The target is the urease accessory protein UreE 1, from Pseudomonadota.

Target sequence: MLILDRILGQASDPALADRLHDLSHAGQVETLSLSGSDIQRHRLRLASDRGTDCAIRLERHQQLRNGSVLMLDSQRAIVVQMQDQQYLDLQPRDAAAALELGYFAGNMHWAVRFAGDTLQILLNGPEADYLERLAPMLADGRVQRA

Starting binder: QNFPEKEIRDALAFLQWLQNIFAKYPDDEAFLAKAIEFLTDLQETYKNAKSVKLRRTIADLKAAVEKRNAELKAMQ

Computed backbone of the complex, before any changes:
């Protein structure tokens, strides 16, 4: 059983990308596949794609995201991968609110798109973090959960 | 000026988002007003950007939105 008790960074970080690329070519990157509900947890136990028995034990202020690096040394890396595309569905009040949401999402580097008459934000982590950031727009009714 | 390529790409993505909303709601006065506000800000931010595509896209979309806004006010 391998204890994973801190997030070292994101796979997309330039500081980590070269090391992860090298380990990937050596076949030494393991993935932990997490559902949307699992990624919200701070304690869970699962096997990697290589059969490594992992126990995630994070402090409550730490948050798993798609691409979180949980282990990185000269021999291997262990990286979180979300199993499914997860979306937050929002109904904008009007076209001005949709525009404001798109501007806000761009500043936060969120991917946002139309899905028919609703807006979708691609989640790379817990839904609660996105809702916290959107709280002003939710509170004044510019957007609502669809 | 040399803006990061990602920043230019993000700005163009927002402009496409704005254009898609404009196509759906061309007569929404609140949207048009907000769009002019954002486009004016973007035009100032990127006035010296080397990307001709970005500067032209901002200017063309701002002109189109302003034109529609003026047309609607003339009908009132």
């Amino acid at each position: 059983m391998l204890i994973l008790d801190r997030i070292l960074g994101q796979a997309s970080d330039p500081a980590l990308a070269d090391r992860l690329h090298d380990l990937s070519h050596a076949g030494q990157v393991e993935t932990l596949s997490l559902s949307g509900s699992d990624i919200q947890r701070h304690r869970l136990r699962l096997a990697s794609d290589r059969g490594t028995d992992c126990a995630i034990r994070l402090e409550r202020h730490q948050q798993l995201r798609n691409g979180s690096v949980l282990m990185l040394d000269s021999q291997r890396a262990i990286v979180v991968q979300m199993q499914d595309q997860q979306y937050l569905d929002l109904q904008p009040r009007d076209a001005a609110a949709a525009l404001e949401l798109g501007y806000f999402a761009g500043n936060m580097h969120w991917a946002v798109r139309f899905a028919g008459d609703t807006l979708q934000i691609l989640l790379n982590g817990p839904e609660a973090d996105y809702l916290e950031r959107l709280a002003p727009m939710l509170a004044d009714g510019r957007v609502q959960r669809a | 000026q040399n803006f990061p390529e990602k920043e230019i790409r993000d700005a163009l993505a927002f402009l496409q988002w704005l254009q898609n909303i404009f196509a759906k709601y061309p007569d929404d006065e609140a949207f048009l007003a907000k769009a002019i506000e954002f486009l004016t800000d973007l035009q100032e931010t990127y006035k010296n950007a080397k990307s001709v595509k970005l500067r032209r896209t901002i200017a063309d979309l701002k002109a189109a939105v302003e034109k529609r806004n003026a047309e609607l006010k003339a009908m009132q």

All structures and binding effects here are computed predictions, not experimental measurements.

If K6G+F31H is applied to the starting binder, predicted binding goes down. Binder position 6 makes no lasting contact with either side chain. F31, on the binder's second helix, rests against the target's A95 and L99, whereas histidine hydrogen-bonds to the target's D94 instead. The binder also shifts, and its F14 loses touch with the target's Y103. Trading a hydrophobic contact for a polar one probably unseats this end of the interface.

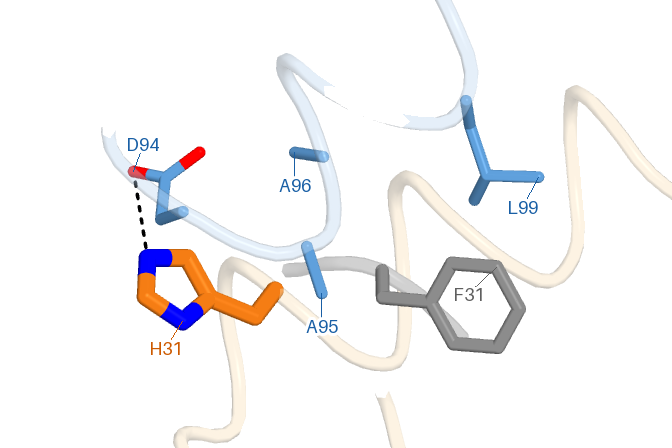
F31H beside the target's D94, A95 and L99, with the old side chain gray, the new one orange and target residues blue. Dashes in these pictures mark polar contacts in a single prediction; a bond that most other predictions lack is treated as absent in the text.

Following K6L+F14R, the target is predicted to be bound worse than by the starting design. Position 6 again stays out of contact. F14, on the binder's first helix, covers the target's L99, G102 and Y103. Arginine keeps Y103 and adds a hydrogen bond to the target's N107, but lets go of L99 and G102. Even with new hydrogen bonds elsewhere, that seems a poor exchange for a ring on a largely nonpolar surface.

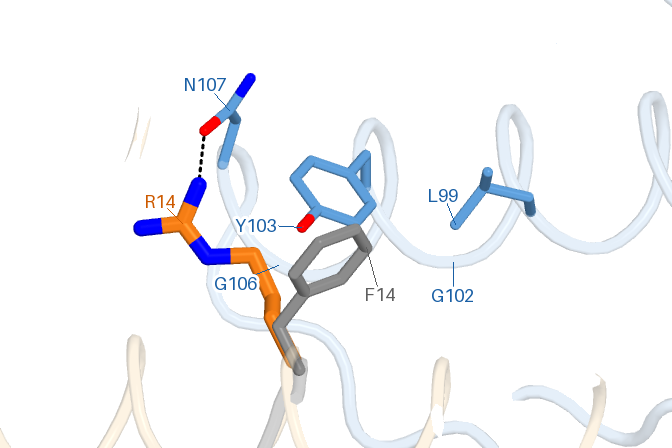
F14R with the target's L99, G102, Y103 and N107.

When K34N+A35L is introduced into the starting design, modelled binding is weakened, and the binder has no reliable placement. On its second helix, K34 originally lies along the target's L99 and E100, while A35 just grazes L99. Asparagine may be too short and polar to replace lysine's carbon chain, or leucine may crowd the neighboring space.

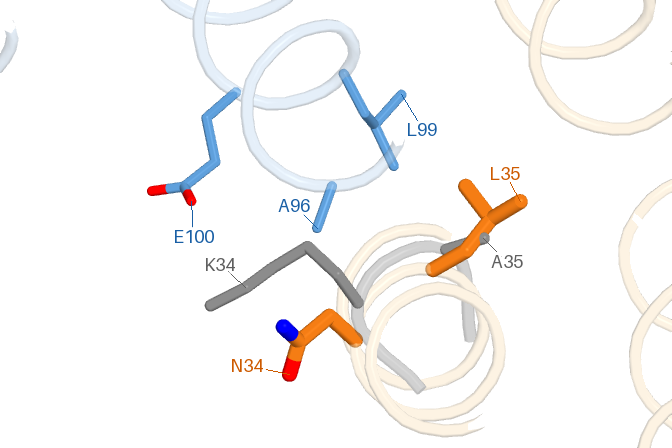
K34N+A35L laid onto the earlier design's pose, near the target's A96, L99 and E100.

With W17Y+D28I, predicted affinity decreases sharply. W17, on the binder's first helix, spans the target's L99, G102, F114 and L119, while the binder's loop residue D28 only brushes the target's A95. The variant's position is too uncertain to read new contacts from. A smaller ring with a polar tip may suit that hydrophobic patch poorly, though the loop change could also contribute.

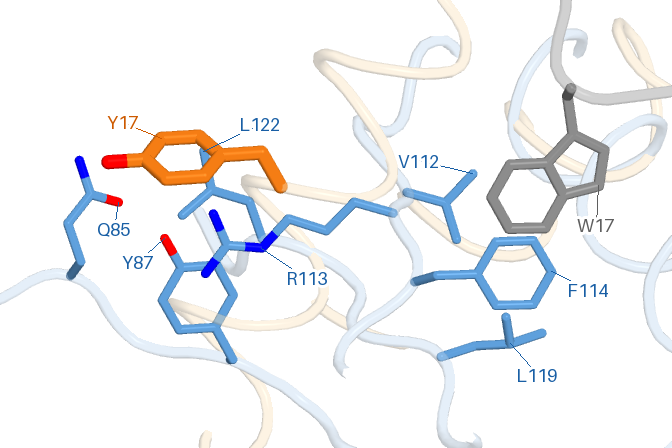
W17Y overlaid on the earlier design's pose, with target residues including V112, F114 and L119.

If K6Q+F14L is applied, binding is expected to go down. The binder's K6 has no regular partner to lose, so suspicion falls on position 14. Leucine is still hydrophobic, but probably cannot cover the target's L99, G102 and Y103 as a flat ring does. No dependable bound structure emerges to confirm this.

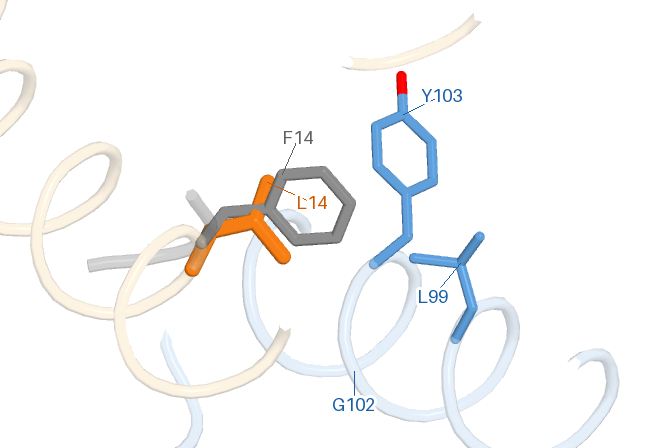
F14L beside the target's L99, G102 and Y103.

Following W17L+Y25I, the target is predicted to be bound far worse than by the starting design, and how the two would fit together is unclear. The binder gives up two aromatic side chains: W17, which reaches the target's F114 and L119, and the loop's Y25, which leans on the target's A95. Losing tryptophan's broad face is a plausible cause, but this trial cannot separate the changes.

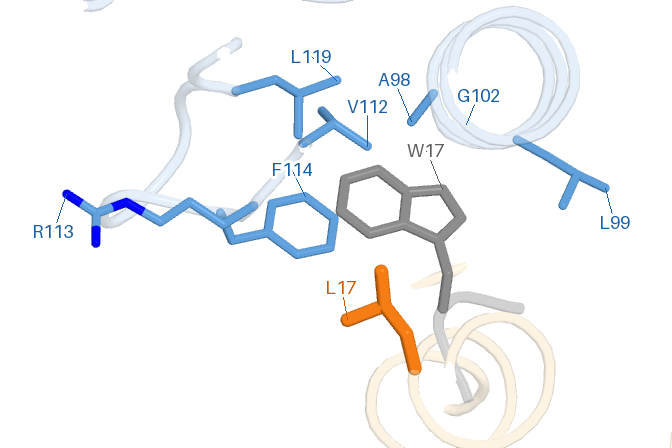
W17L placed on the earlier design's pose, among the target's L99, G102, F114 and L119.

When A11R+K34L is introduced, predicted binding is greatly improved, and this becomes the best design so far. On the binder's first helix, A11 has no steady partner, but arginine reaches far enough to hydrogen-bond with the target's N107. On the second, L34 keeps lysine's contacts with the target's L99 and E100 and adds A96. The binder's A13 and F14 also settle against the target's F114. A polar link at the edge and a snugger hydrophobic center may both help.

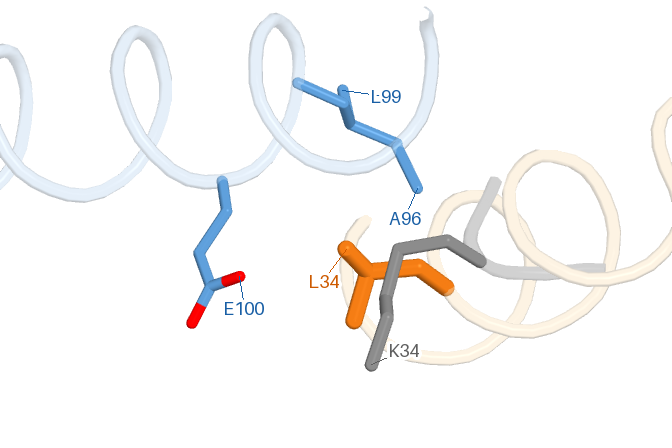
K34L against the target's A96, L99 and E100.

With I21L+F38I added to that design, predicted affinity increases, so both changes are carried forward too. On the binder's first helix, I21 sits against the target's A95, whereas leucine only skims A95, A98, G116 and D117. On the second, I38 retains the target's L99 and Y103 but drops phenylalanine's contact with E100. The binder's W17 also loses the target's G102. These mostly lighter contacts do not explain the gain.

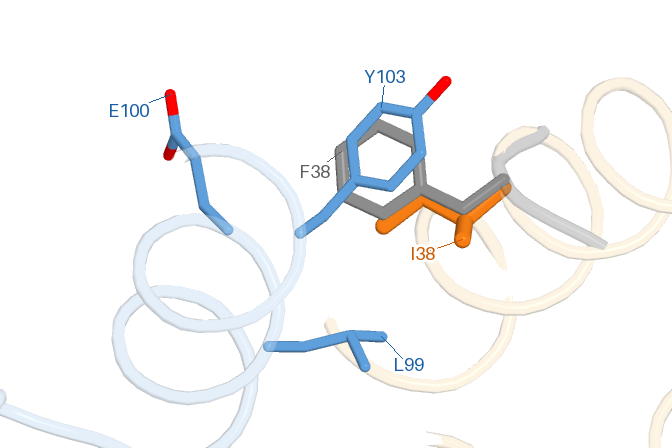
F38I with the target's L99, E100 and Y103.

If R11E+I38Y is applied to the best design so far, computed binding goes down. Glutamate at binder position 11 loses the hydrogen bond to the target's N107. Tyrosine at 38 touches the target's L99, E100 and Y103, just as phenylalanine does in the starting design. The lost bond, the return of a bulky ring or both could be responsible.

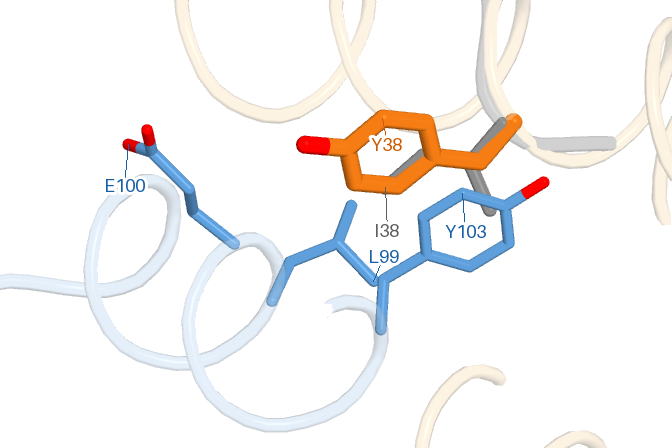
I38Y next to the target's L99, E100 and Y103.

Following R11H+W17R, the target is expected to be bound far worse than by the best design so far. In that design, the binder's W17 nestles against the target's A98, F114 and L119 and hydrogen-bonds to the backbone of G116. The variant cannot be placed with confidence, but arginine would bring a charge into this greasy site, and histidine at 11 may fall short of the target's N107.

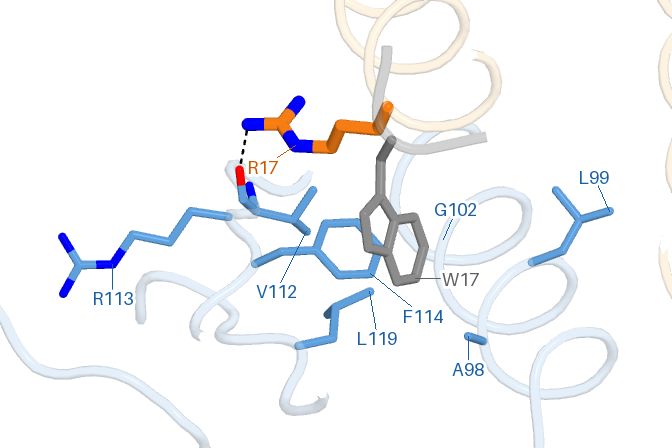
W17R among the target's A98, L99, F114 and L119.

When L21H+D41M is introduced, modelled binding is greatly weakened, leaving no trustworthy picture of the complex. D41, on the binder's second helix, accepts a hydrogen bond from the target's Y103, a job methionine does poorly. At binder position 21, histidine would put a polar ring where leucine lightly meets the target's A95 and A98. Either change could account for the drop.

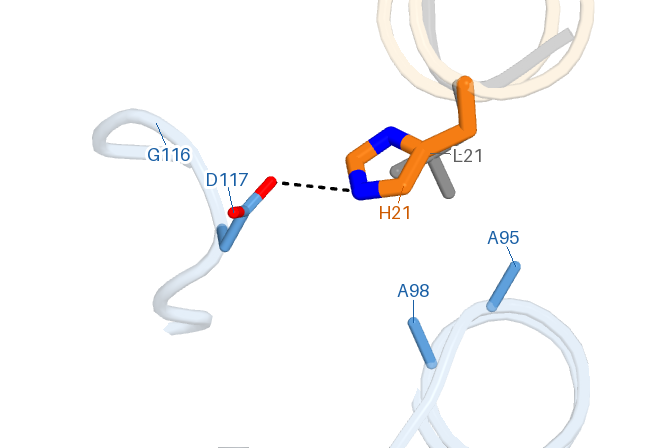
L21H near the target's A95, A98, G116 and D117.

With Y25N+A30K, predicted affinity stays about level, and neither change is kept. In the binder's loop, asparagine holds on to the target's A95 but loses tyrosine's contact and hydrogen bond with D117. On the second helix, K30 meets the target's A96 more fully than alanine does, while bringing its positive charge near the target's R93, which is also positive. The gains and losses may cancel, or each may be small.

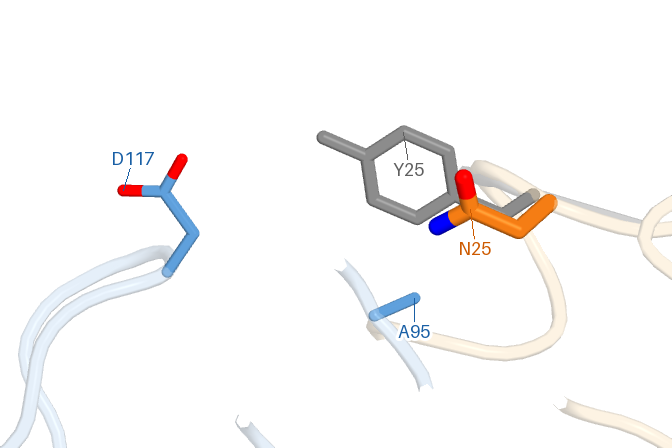
Y25N beside the target's A95 and D117.

If D28P+L34F is applied, predicted binding falls steeply. The binder's L34 fits against the target's A96, L99 and E100, but phenylalanine keeps only E100, suggesting that the ring cannot settle into the same hydrophobic spot. Proline at binder position 28 swaps a glancing contact with the target's A95 for one with D94, and might also strain the loop.

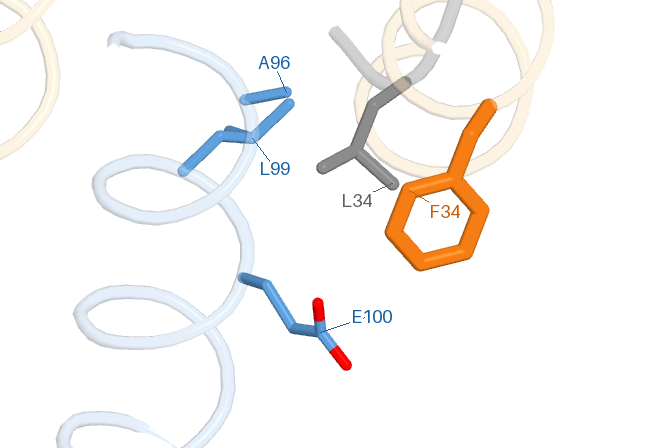
L34F with the target's A96, L99 and E100.

Following R11H+I38W, the target is predicted to be bound far worse than by the best design so far. With no convincing bound arrangement, the old contacts are the only guide. Tryptophan may be too large for the place the binder's I38 occupies against the target's L99 and Y103, while the shorter histidine again puts the bond to the target's N107 at risk.

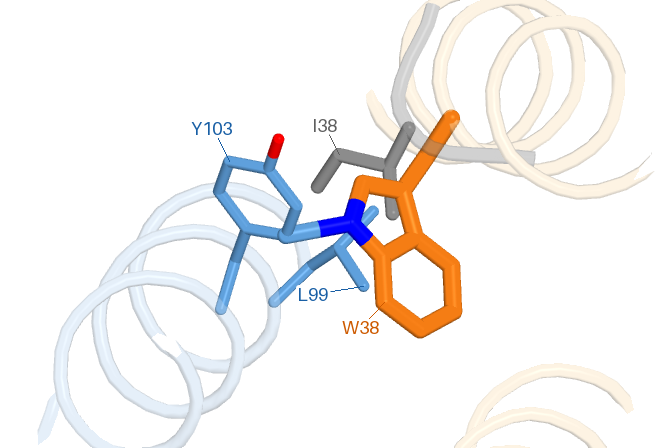
I38W beside the target's L99 and Y103.

When A13E+W17F is introduced, computed binding is left essentially unchanged, and the best design so far stands. The binder's F17 keeps the contacts with the target's A98, F114 and L119 without the hydrogen bond to G116, and its L21 picks up the target's L99. Glutamate at binder position 13 only skirts the target's V112 and F114, where alanine rests on F114. A nonpolar aromatic face at 17 seems to matter more than the hydrogen bond.

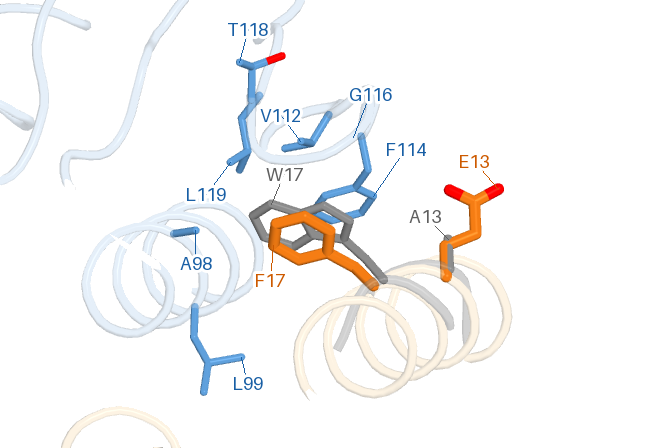
A13E+W17F near the target's A98, V112, F114 and L119.

With W17F+D41E, predicted affinity again stays roughly put, and the changes are not carried forward. The binder's F17 makes the same contacts as in the previous trial, while its L21 closes onto the target's A98 and L99, perhaps compensating for the smaller ring. Glutamate at binder position 41 offers the same acidic group as aspartate and preserves the hydrogen bond to the target's Y103.

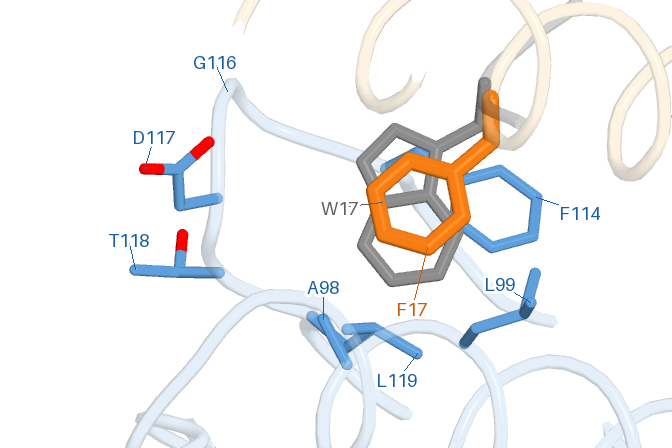
W17F with the target's A98, F114, G116 and L119.

If K24N+A30W is applied, binding is expected to go down. K24, on the binder's first helix, forms a salt bridge with the target's D117, which the short, neutral asparagine loses. W30 makes fuller contact with the target's A96, but the binder's F31 loses that same residue, and its D41 no longer bonds to the target's Y103. The added bulk apparently does not repay these losses.

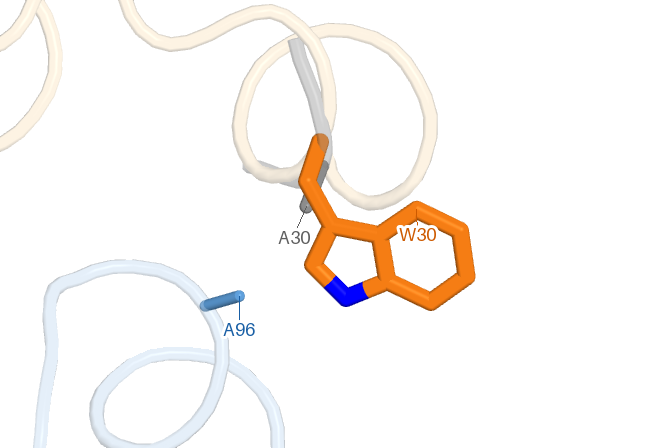
A30W next to the target's A96.

Following F14I+W17Y, the target is predicted to be bound far worse than by the best design so far. The binder's F14 touches the target's L99, G102, Y103 and F114, and isoleucine retains only G102. Y17 still meets the target's A98, F114 and L119 but lacks the bond to G116. The binder's A13 also parts from the target's F114, and its Y25 stops hydrogen-bonding to the target's D117. Lost coverage at 14 is a likely cause, though tyrosine's hydroxyl may carry its own cost.

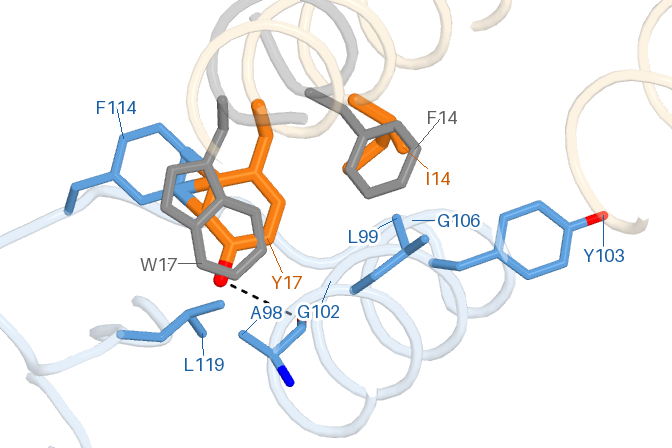
F14I+W17Y among the target's L99, G102, Y103, F114 and L119.

The best design overall carries A11R+I21L+K34L+F38I and is predicted to bind far better than the starting binder.

Final binder: QNFPEKEIRDRLAFLQWLQNLFAKYPDDEAFLALAIEILTDLQETYKNAKSVKLRRTIADLKAAVEKRNAELKAMQ

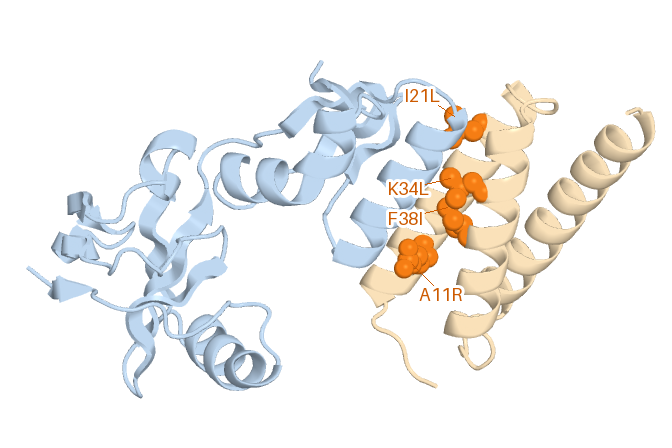
The whole final complex, with the target pale blue, the binder pale orange and the side chains from A11R+I21L+K34L+F38I as orange spheres.

For this target, the predictions favor a binder that lays a hydrophobic face over the target's helix from A95 to Y103 and its neighboring strand residues F114 and L119. The binder's first helix supplies aromatic rings: phenylalanine at 14, and tryptophan or phenylalanine at 17, with leucines alongside at 18 and 21. Its second helix does best with phenylalanine at 31 and medium-sized aliphatic side chains, leucine at 34 and isoleucine at 38, all gathered around the target's L99.

Around that core, the predictions favor polar partners: arginine at binder position 11 for the target's N107, lysine at 24 for its D117, and an acidic residue at 41 for its Y103. Binder positions 13, 25 and 30 appear to allow some variation.

Since the changes come in pairs, the cautions about single binder positions are inferences. The predictions argue against removing the ring at 14, putting tyrosine, leucine or arginine at 17, placing polar side chains at 21, 31 or 34, fitting bulky rings into 34 or 38, and giving up the polar links at 11, 24 and 41.